# Nanobody substitutions against a DUF1653 protein

The site on this DUF1653 domain-containing protein from Faecalibaculum rodentium mixes aromatic rings with lysines, arginines and acidic groups, spread over strands and loops. A binder must cover the rings without burying a charge that has no partner.

Target sequence: MKRELHVGRGYKHFCGKTYIPQKVVRNADNPEQLMVVYCYPNAGEWWVRSLDEFMSEVDHDKYPYVKQKYRFECAEDEEQE

Starting nanobody (VHH): QVQLVESGGGLVQAGDSLRLSCAASGRISSDYVIAWFRQAPGKEREFVAAIDLGDGKLYYADSVRGRFTISKDNAKNTVNLRMNSLKSEDTAIYYCAAINLKGEYYDERGFGAEYWGQGTQVTVSS

Structure prediction before any mutation:
């Protein structure tokens, strides 16, 4: 099953903080790579990360104590499989 | 607000046992995972073992499973790491961390840890 990014919805990062993806953009230096621009509201915190990495699973070898399956989880991910 | 202090490190021979302790200077709620990490020279910090204070579940890195045992001593308010059958590859600075996965501000490089201890050196000679 393929996860879909829902721009504007809250995604809980596995370290606890919830971020909101704002846009999907191209990397001008590697245009086949899509990037997610996301923020932590009200704190002026802005990040960018590849779409593949944003949507990827937690590395449970590195973080075995993390119960979350995906690095960023939206509530609707539970309903999609 | 909370300080973590590791103790019990030292120089030992391969095959020996060693016990590390992590003492907290404040109350750590059941929302926390208490974990041990280690960092060898020239390498990235890596996970060793953890105890989830909420459900009591224990976690071990594959490289230490069966040799290391993590436990909580409620009377002393410490989390202990018993290290048996030590190998030279276990040589590292060992850090205690308090991880709150319901927290509001952490990054991946910090492994989700809100508090870190200063570290204790373990050296295993052949």
């Amino acid at each position: 099953m393929k996860r879909e990014l829902h721009v504007g919805r809250g995604y809980k990062h596995f370290c606890g903080k919830t971020y909101i993806p704002q846009k999907v953009v191209r990397n001008a230096d590697n245009p086949e790579q899509l990037m997610v621009v996301y923020c932590y509201p009200n704190a002026g915190e802005w990040w960018v990360r590849s779409l593949d990495e944003f949507m990827s699973e937690v590395d449970h070898d590195k973080y075995p104590y993390v119960k979350q399956k995906y690095r960023f989880e939206c509530a609707e991910d539970e309903e999609q499989e | 607000q909370v300080q973590l202090v590791e103790s019990g490190g030292g120089l030992v021979q391969a095959g020996d046992s060693l016990r590390l302790s992590c003492a907290a200077s404040g109350r750590i709620s059941s929302d926390y995972v208490i974990a041990w990490f280690r960092q060898a020279p020239g390498k990235e910090r890596e996970f060793v073992a953890a105890i989830d204070l909420g459900d009591g579940k224990l976690y071990y890195a594959d490289s230490v499973r069966g040799r290391f045992t993590i436990s909580k001593d409620n009377a002393k308010n410490t989390v202990n790491l018993r290290m048996n059958s030590l190998k030279s590859e276990d040589t590292a600075i060992y850090y205690c961390a308090a991880i709150n996965l319901k927290g509001e501000y952490y990054d991946e490089r910090g492994f989700g840890a809100e508090y870190w201890g200063q570290g204790t050196q373990v050296t295993v000679s052949s």

Nothing here has been made or tested; all structures and binding effects are computed. Numbering is sequential along each chain, with no antibody scheme, and residues belong to the binder unless assigned to the target. Each trial modifies the reference, the best design so far.

## Trial 1: tyrosine 105 to aspartate, glutamate 108 to tyrosine

Should the binder carry Asp105 and Tyr108, its predicted affinity falls sharply. In CDR3, Tyr105 only grazes target Lys17, whereas Glu108 forms salt bridges with target Arg49 and Arg71 and a hydrogen bond with target His13. The variant has no reliable placement. Losing the charge at 108 is a plausible cause, though the pair cannot be separated.

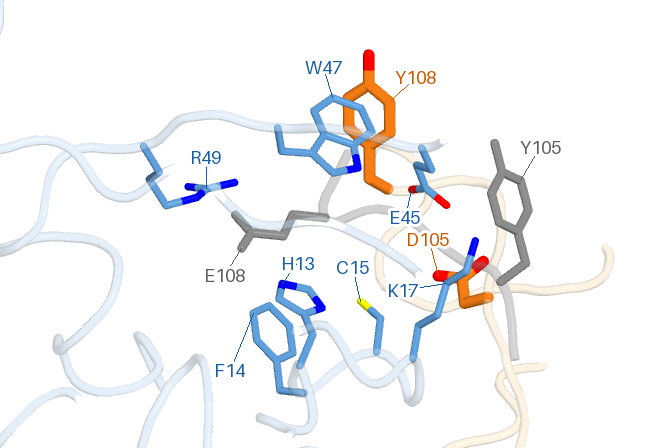
Asp105 and Tyr108 overlaid on the reference pose near target His13, Lys17 and Arg49, with old side chains gray, new ones orange and target residues blue. These views use one predicted model apiece and draw its polar contacts as dashes; the text counts only contacts that most of the models share.

## Trial 2: aspartate 55 to glycine, tyrosine 59 to tryptophan, tyrosine 105 to phenylalanine

With Gly55, Trp59 and Phe105 installed, the binder is predicted to be inferior. In CDR2, Asp55 pairs with target Lys67, and Tyr59 rests against target Pro64 and Tyr65. Glycine cannot form that salt bridge and tryptophan needs more room, but the pose becomes uncertain and blame cannot be assigned.

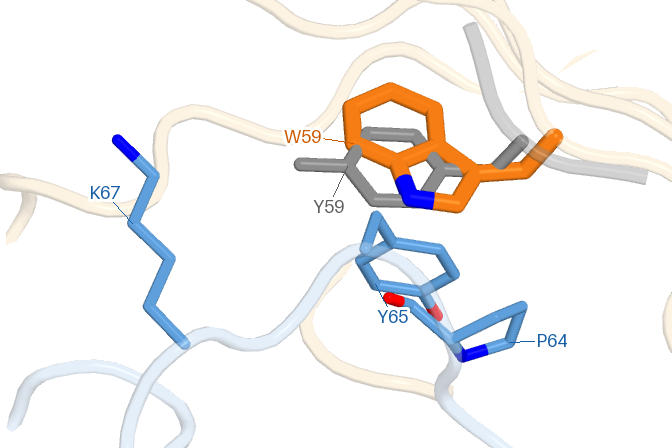
Tyrosine 59 to tryptophan beside target Pro64, Tyr65 and Lys67.

## Trial 3: leucine 101 to arginine

Once Arg101 is introduced, the modelled interaction is undermined. Leu101 in CDR3 lies against target Tyr65 and Val66, and no dependable pose remains without it. A long, charged side chain probably suits this nonpolar patch poorly.

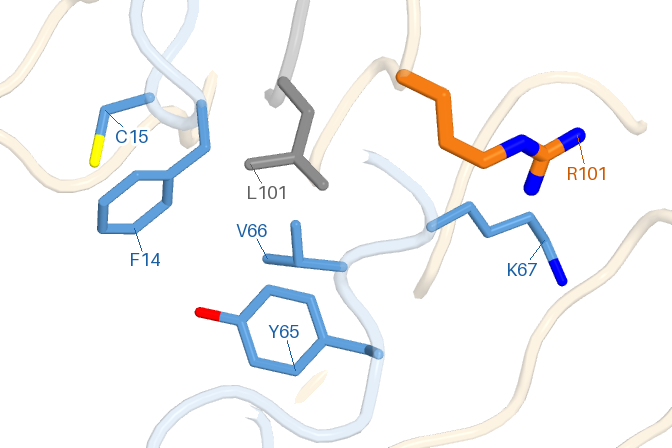
Leucine 101 to arginine near target Tyr65, Val66 and Lys67.

## Trial 4: asparagine 100 to proline, aspartate 107 to tyrosine

The model suggests that Pro100 and Tyr107 leave affinity far lower than before. Both original residues merely brush target Cys15, so their contacts do not explain the result. The variant docks ambiguously, perhaps because proline's rigidity or tyrosine's bulk reshapes CDR3.

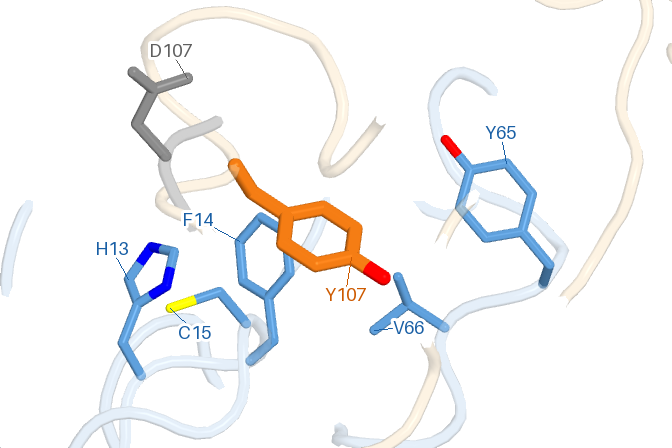
Aspartate 107 to tyrosine near target Phe14 and Cys15.

## Trial 5: glycine 112 to tryptophan

For Trp112, the predicted call is worse. Gly112 in CDR3 makes only slight contact with target Cys15, and the variant's placement is unresolved. The loop may need glycine's small size or backbone freedom here.

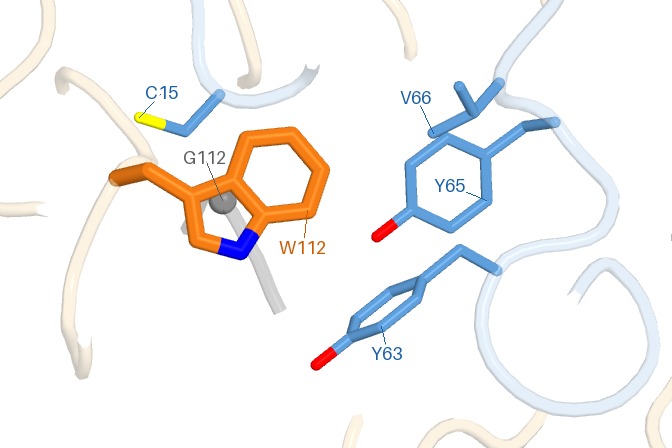
Glycine 112 to tryptophan near target Cys15, Tyr63 and Tyr65.

## Trial 6: tyrosine 106 to methionine

Expected affinity with Met106 is reduced. Tyr106 in CDR3 skims target Cys15 and Tyr19, while methionine yields no trustworthy pose. Such faint contacts leave the loss unexplained.

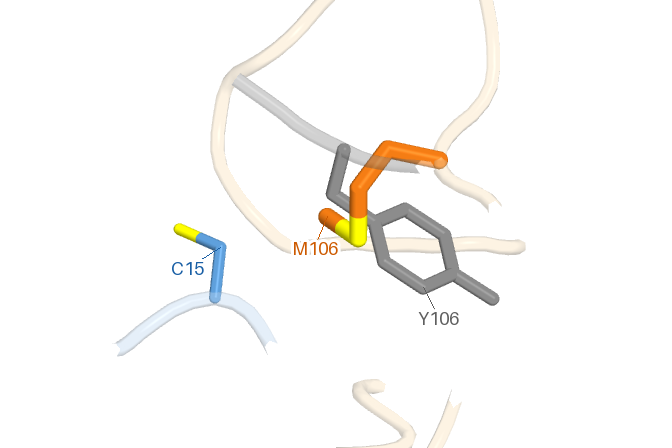
Tyrosine 106 to methionine, overlaid on the reference pose near target Cys15.

## Trial 7: aspartate 55 to glutamine, glycine 112 to alanine

Should the binder carry Gln55 and Ala112, its predicted affinity drops steeply. Neutral glutamine cannot keep the salt bridge to target Lys67, and alanine adds a methyl group where tryptophan already fared poorly. Either could account for the uncertain docking.

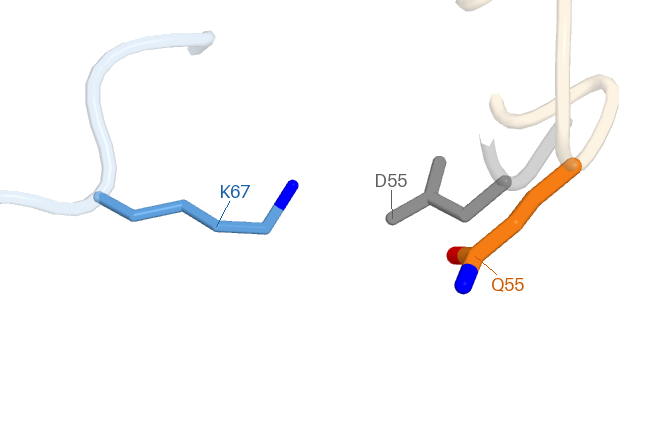
Aspartate 55 to glutamine beside target Lys67.

## Trial 8: glutamate 108 to proline

With Pro108 installed, the model yields an inferior binder with no settled pose. Proline lacks the carboxylate that engages target Arg49 and Arg71, and it constrains a backbone that hydrogen-bonds to target Tyr63. This substitution alone shows that the position matters, probably through charge, loop shape or both.

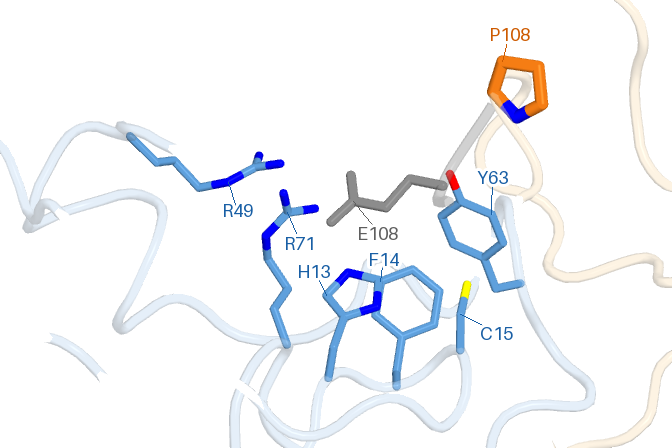
Glutamate 108 to proline, overlaid on the reference pose near target His13, Arg49 and Arg71.

## Trial 9: leucine 101 to phenylalanine

Once Phe101 is introduced, the predicted interaction weakens. Leucine's fit against target Tyr65 and Val66 gives way to an ill-defined pose. Since both arginine and phenylalanine lose, size and shape appear to matter beyond hydrophobicity.

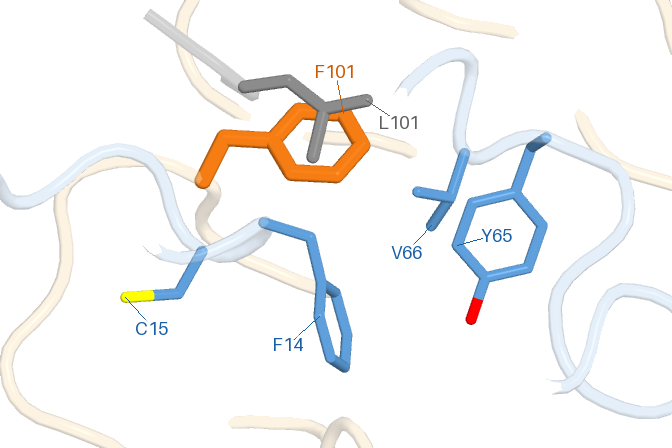
Leucine 101 to phenylalanine near target Tyr65 and Val66.

## Trial 10: tyrosine 106 to serine, glutamate 114 to glutamine

The model suggests that Ser106 and Gln114 leave affinity higher than before. Serine keeps a faint contact with target Cys15 and drops the one with target Tyr19. Position 114 in CDR3 has no persistent contact in either form. The contacts do not explain the gain, and both substitutions enter the reference.

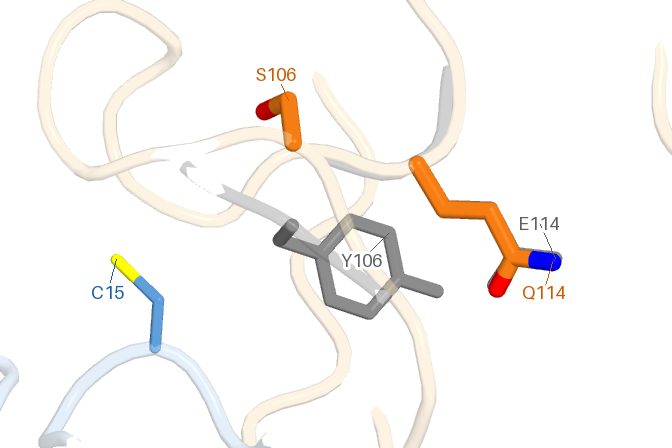
Tyrosine 106 to serine and glutamate 114 to glutamine, with target Cys15.

## Trial 11: tyrosine 105 to glutamate

For Glu105, the predicted call is better. Tyrosine only brushes target Cys15 and Lys17, whereas glutamate forms a backbone-to-backbone hydrogen bond with target Gly16. That bond involves no side chain, suggesting that the loop settles differently against the target strand. Glu105 is carried forward.

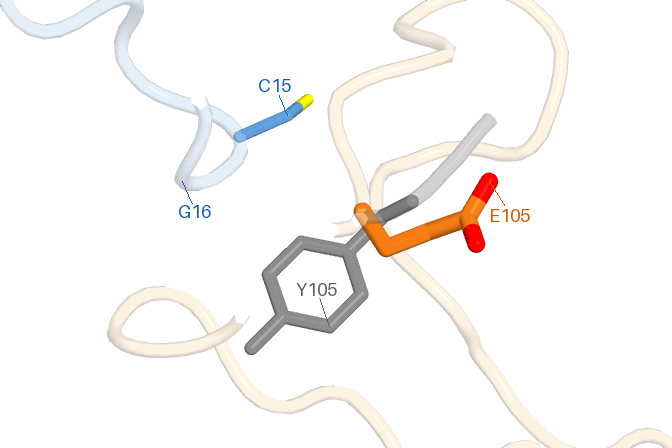
Tyrosine 105 to glutamate beside target Cys15 and Gly16.

## Trial 12: serine 106 to tyrosine

Expected affinity with Tyr106 restored is reduced. In the current reference, Ser106 lies against target Lys17 and hydrogen-bonds to target Tyr19. Tyrosine instead nestles among target His13, Tyr19, Tyr38, Trp47 and Phe72, hydrogen-bonding to target Tyr38 and Arg49. These richer contacts do not explain the loss. Together with the methionine result, it suggests that a small residue suits the loop, and Ser106 stays.

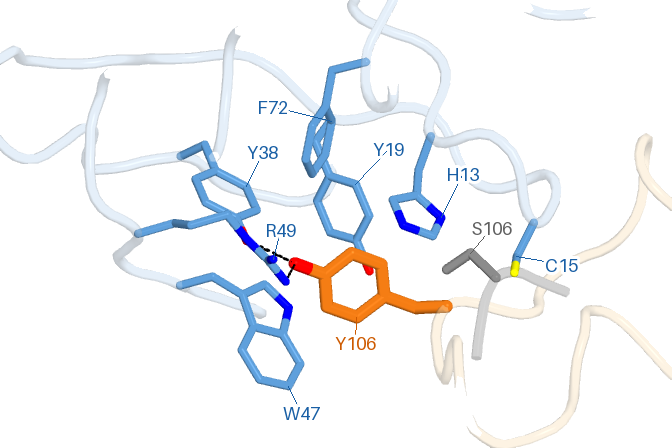
Serine 106 to tyrosine among target Tyr19, Tyr38, Trp47 and Arg49.

## Trial 13: aspartate 55 to phenylalanine, tyrosine 59 to glutamate

Should the binder carry Phe55 and Glu59, its predicted affinity falls heavily. The pair removes the acid facing target Lys67 and puts a charge where a ring covers target Pro64 and Tyr65. Both look mismatched, and no clear pose emerges.

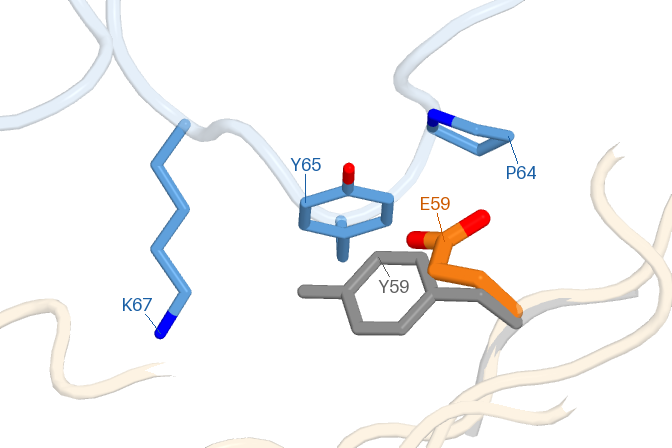
Tyrosine 59 to glutamate, overlaid on the reference pose near target Pro64, Tyr65 and Lys67.

## Trial 14: valine 33 to alanine, isoleucine 99 to histidine

With Ala33 and His99 installed, the binder is predicted to be far inferior. Val33 in CDR1 and Ile99 in CDR3 both press on target Tyr65, as do framework Phe37 and Phe47. The pose becomes unreliable, plausibly because a smaller residue and a polar one together spoil this hydrophobic pocket.

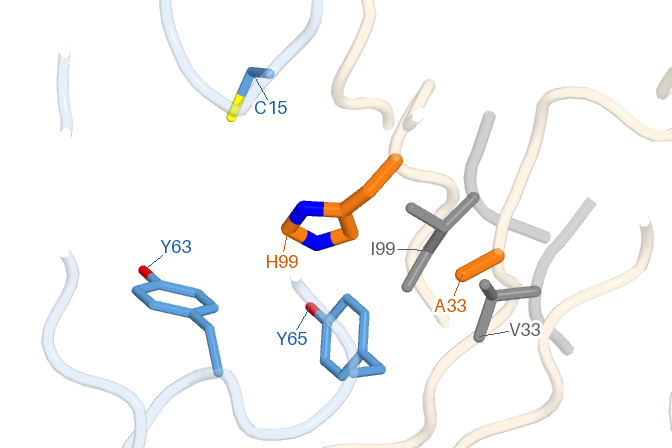
Valine 33 to alanine and isoleucine 99 to histidine around target Tyr65.

## Trial 15: valine 33 to alanine, leucine 101 to isoleucine, glycine 112 to threonine

Once Ala33, Ile101 and Thr112 are introduced, the modelled interaction is severely undermined. Leu101 now contacts target Cys15, Tyr65 and Val66, and its backbone bonds to target Lys12. The variant shrinks Val33, shifts the branch at 101 and fills the space at 112. Its placement is uncertain, and no single cause is isolated.

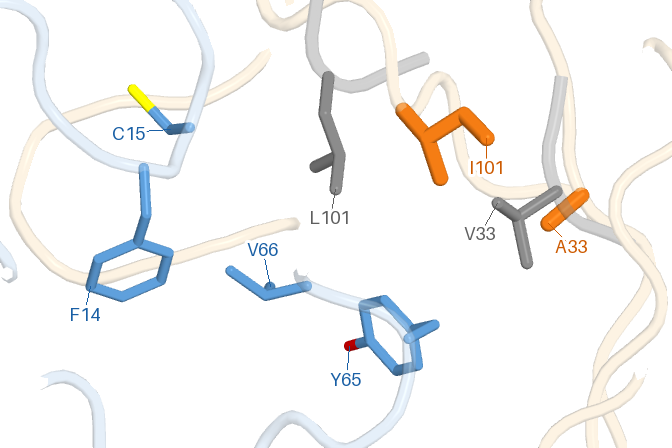
Leucine 101 to isoleucine and valine 33 to alanine near target Tyr65 and Val66.

## Trial 16: glycine 103 to serine, glycine 112 to methionine

The model suggests that Ser103 and Met112 leave affinity much lower than before. Ser103 remains peripheral, while Met112 gains packing against target Phe14, Cys15, Tyr65 and Val66. Glu108 exchanges contacts with target His13, Phe14 and Tyr63 for target Tyr19 and Tyr38, and the Ser106 backbone bonds to target Lys17. The added bulk seems to push CDR3 into a poorer arrangement.

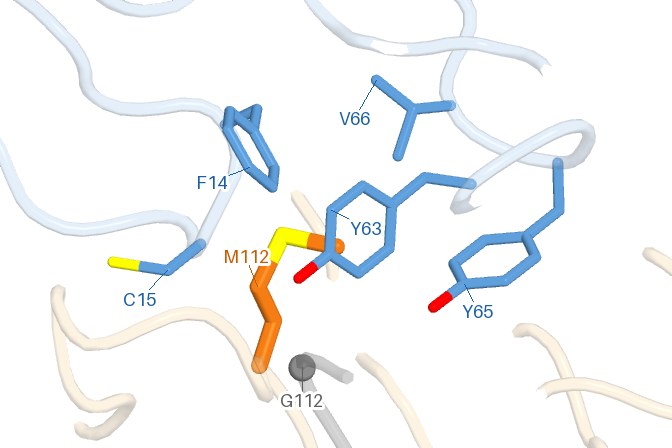
Glycine 112 to methionine against target Phe14, Cys15, Tyr65 and Val66.

## Trial 17: tyrosine 59 to threonine

For Thr59, the predicted call is worse. Threonine still reaches target Pro64 and Tyr65, but Val33 loses contact with target Tyr65. The tyrosine ring probably helps hold that pocket in shape.

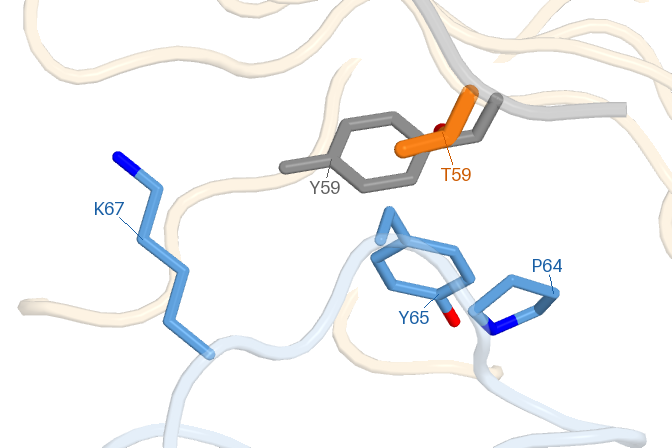
Tyrosine 59 to threonine beside target Pro64 and Tyr65.

## Trial 18: glutamate 104 to glycine, aspartate 107 to serine, phenylalanine 111 to tyrosine

Expected affinity with Gly104, Ser107 and Tyr111 is greatly improved. Glu104's hydrogen bond to target Tyr40 disappears, but the backbones of Lys102, Gly103 and Gly104 now bond to that of target Cys15. Glu105 gains contact with target His13, while Glu108 loses its backbone bond to target Tyr63. Ser107 still grazes target Cys15, and Tyr111 keeps phenylalanine's contacts with target Lys62, Tyr63 and Tyr65. Glycine may let the loop turn more closely, but the gain belongs to the set, which is retained.

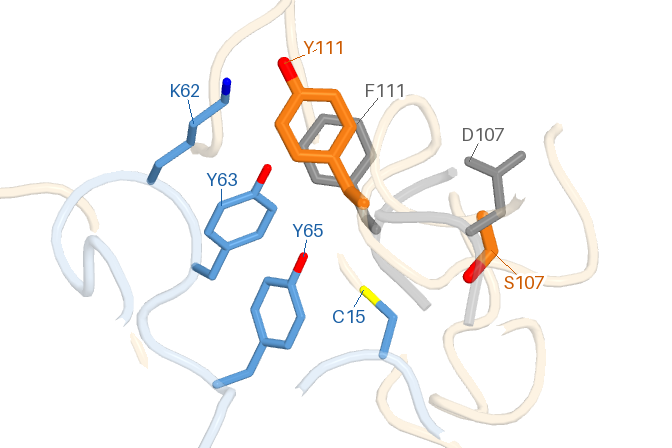
Phenylalanine 111 to tyrosine and aspartate 107 to serine, with target Cys15, Lys62, Tyr63 and Tyr65.

## Overall design and site preferences

The best design combines Gly104, Glu105, Ser106, Ser107, Tyr111 and Gln114. It is predicted to bind far better than the start, with a confidently modelled interface.

Final sequence: QVQLVESGGGLVQAGDSLRLSCAASGRISSDYVIAWFRQAPGKEREFVAAIDLGDGKLYYADSVRGRFTISKDNAKNTVNLRMNSLKSEDTAIYYCAAINLKGGESSERGYGAQYWGQGTQVTVSS

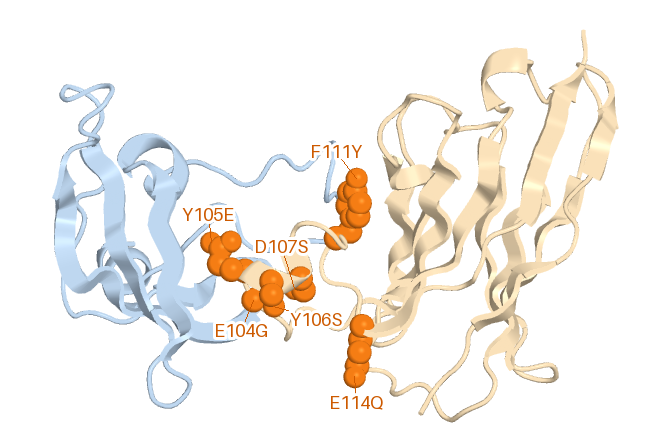
The final complex, with the target pale blue, the binder pale orange and substituted side chains as orange spheres.

The predictions favor a snug hydrophobic pocket for target Tyr65, built from Val33, Phe37, Phe47, Tyr59 and Ile99. Beside it, they favor leucine at 101 against target Cys15 and Val66, and an aromatic ring at 111 against target Lys62 and Tyr63.

Acids meet the target's basic groups. Asp52 and Asp55 pair with target Lys67, and Glu108 with target Arg49 and Arg71. Glu105 also pairs with target Arg49, among the rings of target His13, Tyr19, Tyr38 and Trp47. Small residues at 103, 104, 106, 107 and 112 accompany a CDR3 backbone that bonds directly to target Cys15.

The predictions disfavor bulk at 101, 106 and 112, shrinking Tyr59 and replacing Glu108. Removing Asp55 or trimming Val33 also appears costly, though only combinations test this. Extra contacts alone are a poor guide to predicted affinity at this site.